The target is a DUF7344 domain-containing protein, or one domain of it: MGTDQPPDTSAVFELLTDARRRYVLHHLRQSREPVDVDDLAEAIVEWEADSEPQVELDDVRAALYHVHLPKLDDASIVDFERGPGTVSLCGNLEVVEPYLEMTDDD

The starting binder is a 116-residue nanobody, numbered sequentially along its chain: QVQLQESGGGLVQAGGSLRLSCAASGNISSTEPMGWYRQAPGKEREFVAGILGRLIIYADSVKGRFTISRDNAKNTVYLQMNSLKPEDTAVYYCAAKLYGSNERYWGQGTQVTVSS

Folding the sequences together gives this model.
């Protein structure tokens, strides 16, 4: 569990600059249950297939485990449990969610 | 290869205005995040403003005085700086975050000096 303090505005921007982190948050919003990180990695590979045809599952999994999920967990936006390999939404998502919706291109 | 070129810096008296431009060339999408950072002498580089899609975020110290905007047709991001204070004196850097990269691309910087 990361910090309980909500991220300030510059921290929010930094968290949302990465497209995979935005994808993770959108994906988790569609589920009310913890998501398997391996399933999440597979979903990202499929999502990127059109624009990044050489993306490999092992690379996405490593980025999720070592970069993206830790950053989101440290801000208490997700709850990342390394043992089971699962992730779910956490309380600070409410602070980030309005900003996340503004990053979408309609 | 992405290249970022800042322009518009200079010397201005307190209360004055400047408009910075950041022209992006190379393979950069209009949907990729771009922003402005600044670094005063002896201080760490700090976030000033960012734009990503419809999202616009400002540092508290510049909110209400600075406006970021983007011209997608020209791949150019602007920073309109009004009511400048000596504390705004810094080298201003444009930055872009490319898809899949953990690193940001930085421009060379443009000096803004606000005299009292």
């Amino acid at each position: 569990m990361g910090t309980d303090q909500p991220p300030d505005t510059s921290a929010v921007f930094e968290l949302l600059t990465d497209a995979r982190r935005r994808y993770v948050l959108h994906h988790l919003r569609q589920s009310r249950e913890p998501v398997d990180v391996d399933d999440l990695a597979e979903a990202i590979v499929e999502w990127e297939a059109d624009s990044e045809p050489q993306v490999e599952l092992d690379d996405v999994r490593a980025a999720l485990y070592h970069v993206h999920l830790p950053k989101l967990d440290d801000a208490s936006i997700v709850d990342f449990e390394r043992g089971p390999g699962t992730v779910s939404l956490c309380g600070n998502l409410e602070v980030v969610e309005p900003y996340l919706e503004m990053t979408d291109d309609d | 290869q992405v290249q970022l070129q800042e322009s518009g810096g200079g010397l201005v008296q307190a209360g004055g205005s400047l408009r910075l431009s950041c022209a992006a060339s190379g393979n950069i999408s209009s949907t990729e995040p771009m922003g402005w950072y600044r670094q005063a002498p002896g201080k760490e580089r700090e976030f000033v403003a960012g734009i990503l899609g419809r999202l616009i975020i400002y540092a508290d110290s510049v909110k209400g005085r600075f406006t970021i905007s983007r011209d997608n047709a020209k791949n150019t991001v602007y920073l309109q700086m009004n009511s400048l204070k000596p504390e705004d004196t810094a080298v201003y850097y444009c930055a872009a975050k490319l898809y899949g990269s953990n690193e940001r691309y930085w421009g060379q910087g443009t000096q803004v000096t606000v005299s009292s």

The site combines a helical stretch of the target, from T9 to R22, with its C-terminal segment from Y99 onward and a patch around E48. The binder's CDR2 lies against the first two regions, while CDR3 reaches target E14, D18 and E48. All structures and effects on binding are computed, with no experiment behind them. Each candidate is built on and compared with the baseline, the best design up to that point. Replacements are in the binder, and the residues they contact belong to the target.

The first candidate carries G50P/I51M/L52F/Y99L. In CDR2, G50 and I51 graze F13, and L52 rests against R22 and T103. In CDR3, binder Y99 contacts A19, W47, E48 and E52, hydrogen-bonding to E48. With the binder so modified, predicted affinity falls sharply, and no reliable complex emerges. Proline may distort the start of CDR2, and leucine cannot keep the hydrogen bond, but the four effects are inseparable.

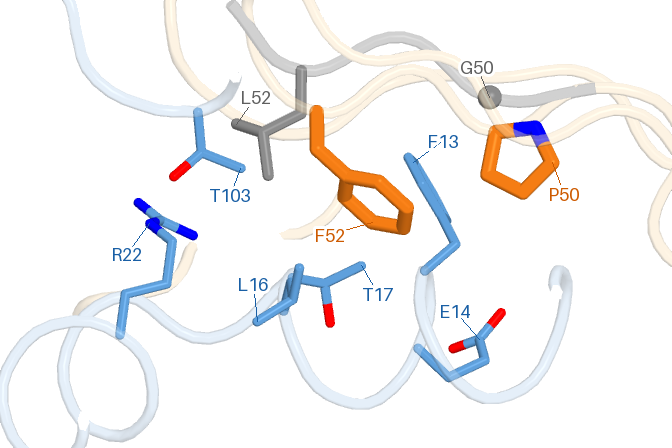
L52F and G50P are overlaid on the baseline pose near target F13, R22 and T103, with old side chains gray, new ones orange and target residues blue. In every panel, a dashed line is a polar contact in that particular model; the text counts only contacts that most of the models share.

Next comes I51V/G53D/K97R/R104G. I51 and G53 only brush F13 and M102, respectively. In CDR3, K97 touches T17 and forms a salt bridge with D18, while R104 forms one with E14. With these replacements in place, modelled binding drops steeply and the pose becomes uncertain. Losing the E14 bridge and adding an aspartate near the acidic target tail are both plausible causes.

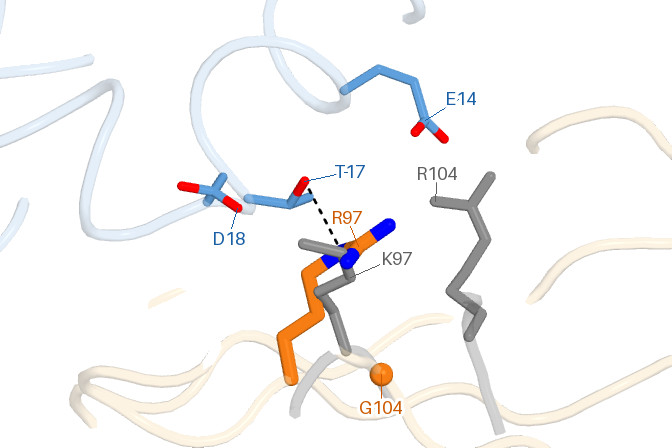
K97R and R104G are shown with target E14, T17 and D18.

L52G/N102M alters the CDR2 leucine lying against R22 and T103, and a CDR3 asparagine that skims V67 and H68. Adding the pair should make binding much weaker. No dependable pose is found. Glycine may leave a gap at position 52, although N102M could also contribute.

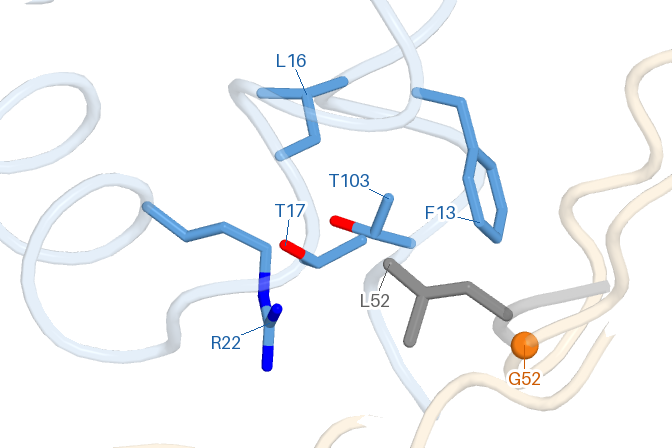
L52G is overlaid on the baseline pose near target L16, R22 and T103.

G53R adds a side chain where glycine makes only glancing contact with M102. The predicted effect on binding is favorable, and this candidate becomes the baseline. R53 lies along T103 and D105, with a hydrogen bond to the T103 backbone and a salt bridge to D105. Binder I57 also gains contact with V12, and the binder Y58 backbone bonds to T9. A long, positive side chain probably suits the tail's run of aspartates.

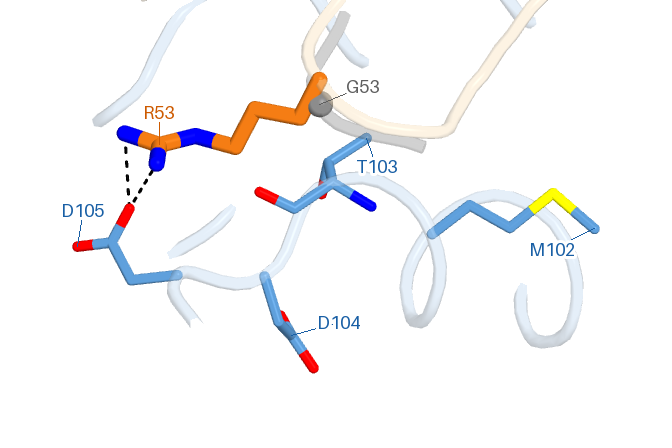
G53R is shown with target M102, T103, D104 and D105.

T31S changes a CDR1 residue with no consistent target contact. It yields a binder predicted to be about equivalent to the baseline, and is not kept. Serine makes no lasting contact either, which likely explains why the lost methyl group matters so little.

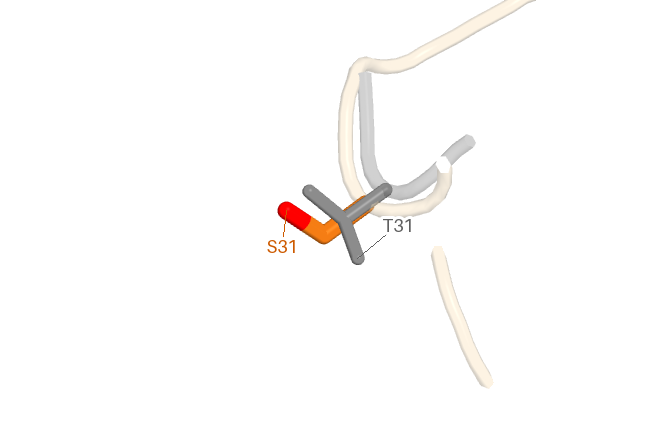
T31S is shown with no target residue close enough to be drawn.

L52I/I57L exchanges two CDR2 residues for their isomers. L52 contacts R22 and T103, and I57 sits against T9, V12, F13 and target Y99. Through this pair, computed affinity rises, and both replacements enter the baseline. I52 leaves R22 and meets F13, L16 and T17 while keeping T103. L57 retains the same partners, though the binder Y58 bond to T9 disappears. A closer fit to the helix at position 52 may explain the gain, but neither change is tested alone.

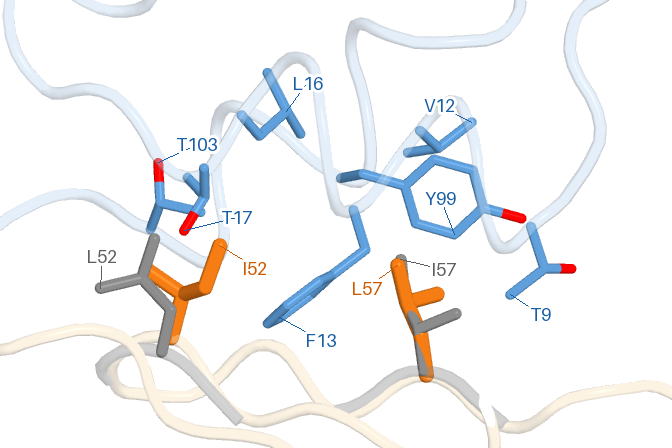
L52I and I57L are shown with target V12, F13, L16, T17, Y99 and T103.

I52Y puts an aromatic ring where isoleucine touches F13, L16, T17 and T103. With it in place, predicted binding falls. Tyrosine hydrogen-bonds to R22 and keeps the other partners except L16. Binder P33 and L55 gain contact with F13, but R53 sits near the like-charged R22 and no longer packs against D105, L55 loses a backbone bond to M102, and K97 leaves T17. The ring appears too bulky to fit without disturbing its neighbors.

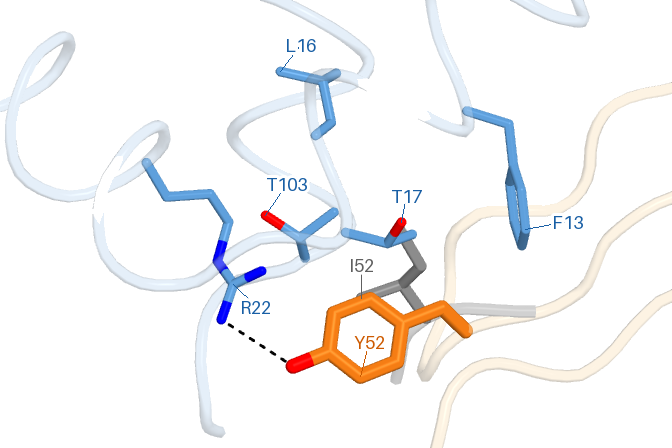
I52Y is shown with target F13, L16, T17, R22 and T103.

P33G/I52F/L57E/Y58F spans CDR1 and CDR2. P33 rests on T17, I52 on F13, L16, T17 and T103, and L57 on T9, V12, F13 and target Y99, while Y58 grazes T9. Together the replacements should weaken binding greatly. The complex cannot be modelled with confidence. A charged glutamate on a largely nonpolar patch is one suspect, and a ring at position 52 is another.

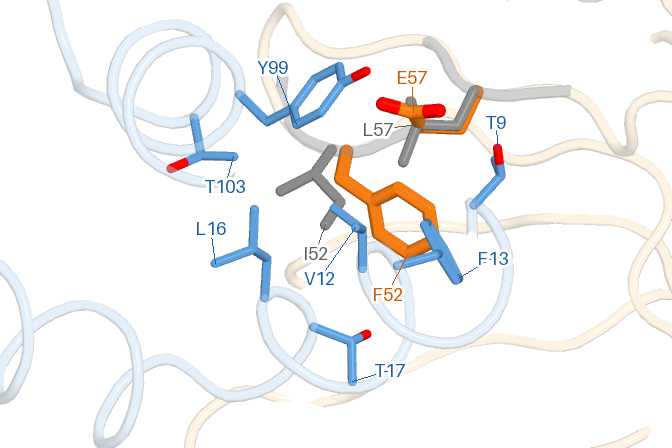
I52F and L57E are overlaid on the baseline pose near target V12, F13, L16 and Y99.

R53K/L55I makes two conservative changes in CDR2. R53 contacts T103 and bridges to D105; L55 touches target Y99, M102 and T103 and shares a backbone hydrogen bond with M102. The computed verdict on binding is strongly unfavorable. K53 keeps the salt bridge but loses T103 and sits near R22. I55 keeps its packing, yet the backbone bonds from binder positions 54 and 55 to E101 and M102 vanish, as does the contact of I52 with T103. Either replacement may shift the loop out of alignment with the target's C-terminal segment.

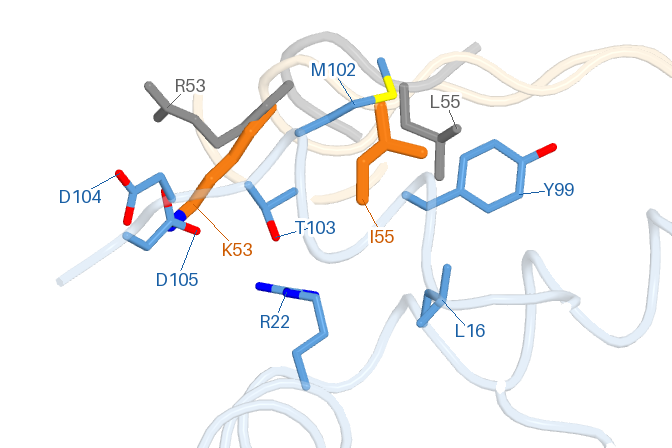
L55I and R53K are shown with target R22, Y99, M102, T103 and D105.

The next candidate is I51V/I52N/L57M/K97Y. I51 brushes F13, I52 contacts F13, L16, T17 and T103, L57 covers the patch around V12, and K97 touches T17 and pairs with D18. The set yields a binder predicted to be tighter, and all four replacements are carried forward. N52 hydrogen-bonds to the L16 backbone and keeps T103. Y97 gives up the salt bridge but lies across F13, E14 and T17, hydrogen-bonding to E14. V51 and M57 keep their predecessors' partners, while R53 packs less against D105 and lies near R22. The new hydrogen bonds and aromatic packing may outweigh the losses, though no single replacement can be credited.

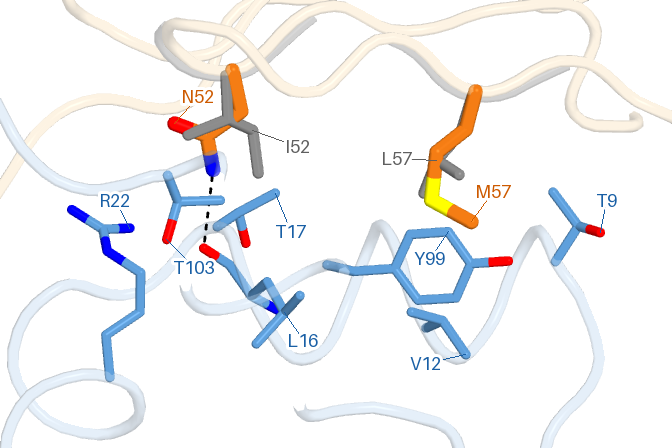
I52N and L57M are shown with target V12, L16, T17, Y99 and T103.

P33Y replaces the CDR1 proline that rests on T17. With this one modification, predicted affinity falls steeply, and no credible pose remains. Tyrosine is probably too large for the space against the helix, and the loop may also need proline's rigidity.

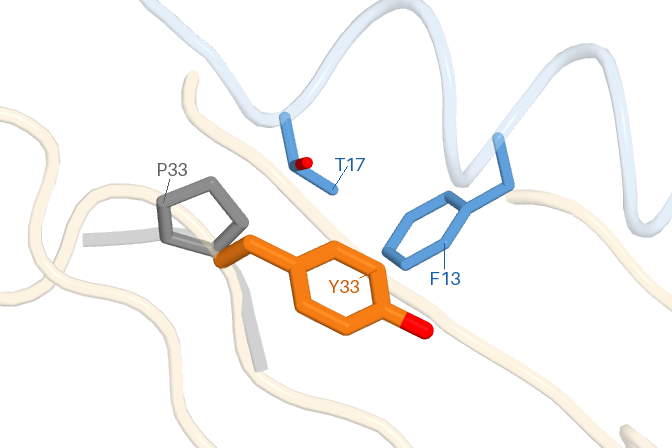
P33Y is overlaid on the baseline pose near target F13 and T17.

G50I introduces a branched side chain where glycine just reaches F13. With it in place, modelled binding drops sharply, and the binder has no well-defined placement. The light contact of glycine may reflect a close approach that leaves little room for a side chain.

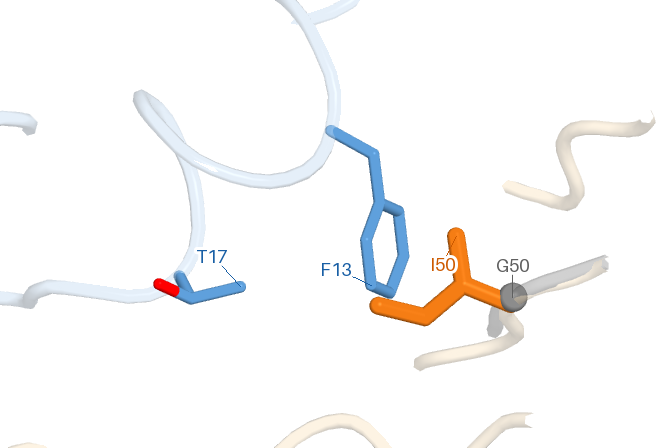
G50I is overlaid on the baseline pose near target F13 and T17.

R53L/R104K changes two arginines. R53 touches T103 and bridges to D105 near R22, and R104 bridges to E14. Adding the pair should make binding weaker. L53 packs against T103 and D105 but cannot form a salt bridge, whereas K104 keeps the one to E14. The lost charge at position 53 is the likelier cause, although lysine may be an imperfect substitute at 104.

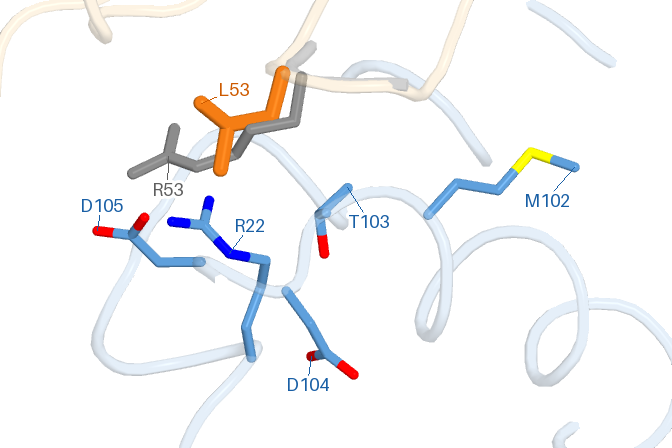
R53L is shown with target R22, T103 and D105.

T31S/V51I/R53G/R104E alters the same two arginines, partners of D105 and E14, along with T31, which has no stable contact, and V51, which skims F13. The predicted effect on binding is highly unfavorable, and no trustworthy complex results. Neither salt bridge can form, and the new glutamate would probably repel target E14.

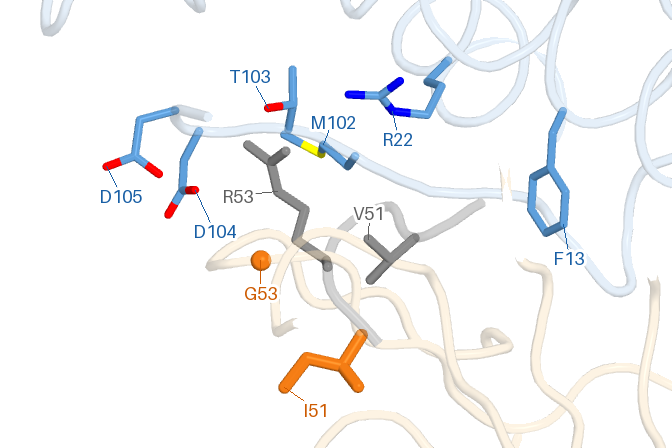
R53G and V51I are shown with target F13, T103 and D105.

G50S/Y58M changes two CDR2 residues that lightly touch F13 and T9, respectively. It yields a binder expected to be far looser, with no settled pose. Even serine may crowd position 50, but the sparse contacts do not explain the size of the loss, and Y58M may share responsibility.

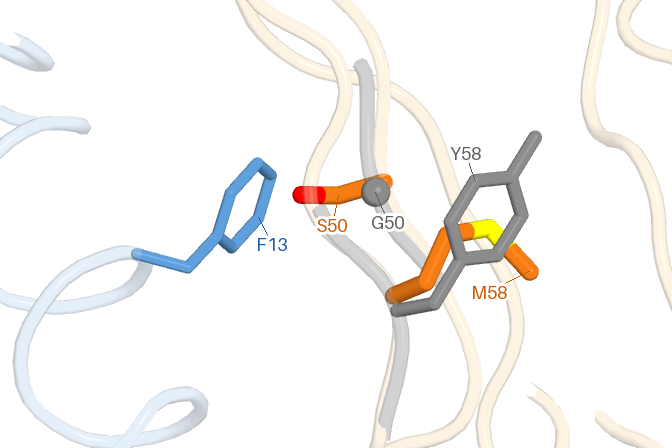
G50S and Y58M are overlaid on the baseline pose near target F13.

In R54M/M57Y/Y58T/R104Y, the original R54 hydrogen-bonds to the E101 and M102 backbones and packs against M102. M57 covers T9, V12, F13 and target Y99, Y58 grazes T9, and R104 pairs with E14. Through these changes, computed affinity falls sharply, leaving the binding mode unresolved. Removing two positive charges from a binder facing an acidic target may contribute, as may the bulk of Y57.

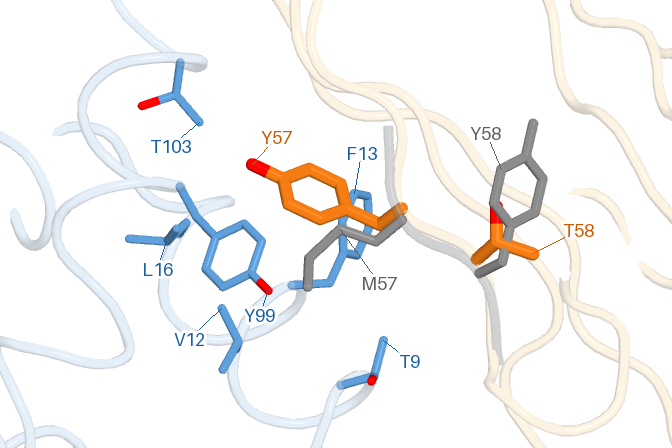
M57Y and Y58T are overlaid on the baseline pose near target T9, V12, F13 and Y99.

G50S/R54D/L55Y/Y97W involves both sides of the site. G50 brushes F13, R54 and L55 bond to the backbone around M102, and Y97 lies across F13, E14 and T17. With these replacements in place, predicted binding drops greatly, and the binder adopts a different pose. S50 hydrogen-bonds to H66, Y55 bonds to Y65, W97 touches H66 and V67, and D54 has no consistent partner. The changes probably disrupt the original fit, and the new contacts do not appear to compensate.

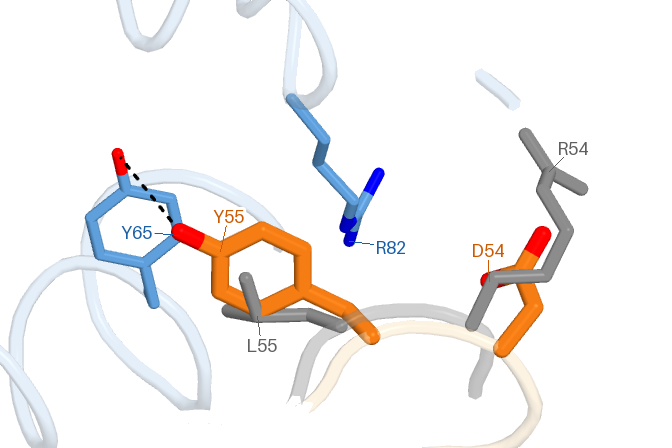
L55Y and R54D are shown near target Y65 and R82, with the old binder overlaid on the new pose.

M57L/Y99D changes the methionine on the patch around V12 and the CDR3 tyrosine that contacts A19, E48 and E52 and hydrogen-bonds to E48. Adding the pair should leave binding about the same, so the baseline stands. L57 keeps the same four partners, while D99 only skims T17, D18 and A19. The contacts of binder Y99 therefore seem dispensable, unless leucine offsets their loss.

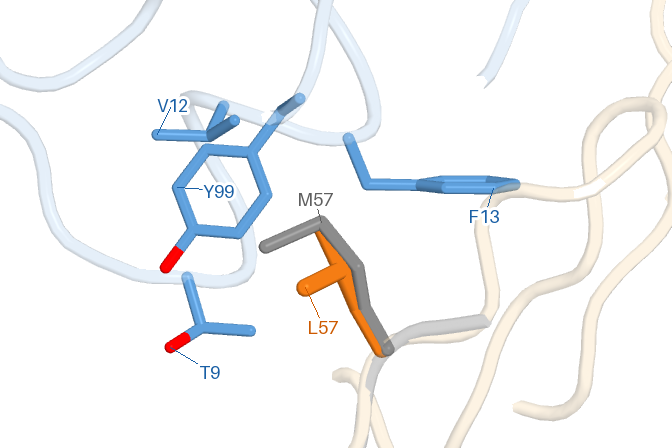
M57L is shown with target T9, V12, F13 and Y99.

The best design overall carries I51V/L52N/G53R/I57M/K97Y. It has a confidently modelled interface and is predicted to bind far better than the starting nanobody: QVQLQESGGGLVQAGGSLRLSCAASGNISSTEPMGWYRQAPGKEREFVAGVNRRLIMYADSVKGRFTISRDNAKNTVYLQMNSLKPEDTAVYYCAAYLYGSNERYWGQGTQVTVSS

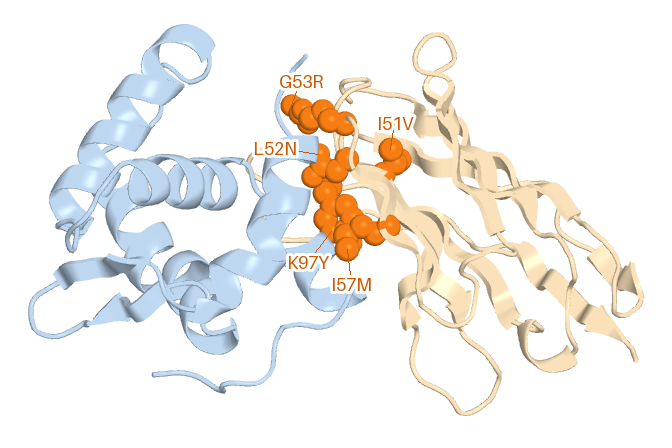
The final complex is shown with the target pale blue, the binder pale orange and the side chains that differ from the start as orange spheres.

The predictions favor a binder that grips both the helix around target F13 and the acidic C-terminal segment. On the C-terminal side, they favor arginine at binder position 53 to reach D105, with R54 and L55 preserving backbone bonds to E101 and M102. Against the helix, they favor a medium-sized residue at 52, such as isoleucine for packing or asparagine for a backbone bond, and leucine or methionine at 57. Target E14 is met by binder Y37, Y97 and a positive residue at 104, while framework F47 packs against T9, S10 and F13. Binder positions 31 and, less certainly, 99 appear tolerant.

Single replacements argue for keeping P33 and G50 and against bulk there or at 52. Combined replacements suggest, less directly, avoiding acidic residues at 53, 54, 57 and 104, and treating even conservative changes around positions 53 to 55 with caution.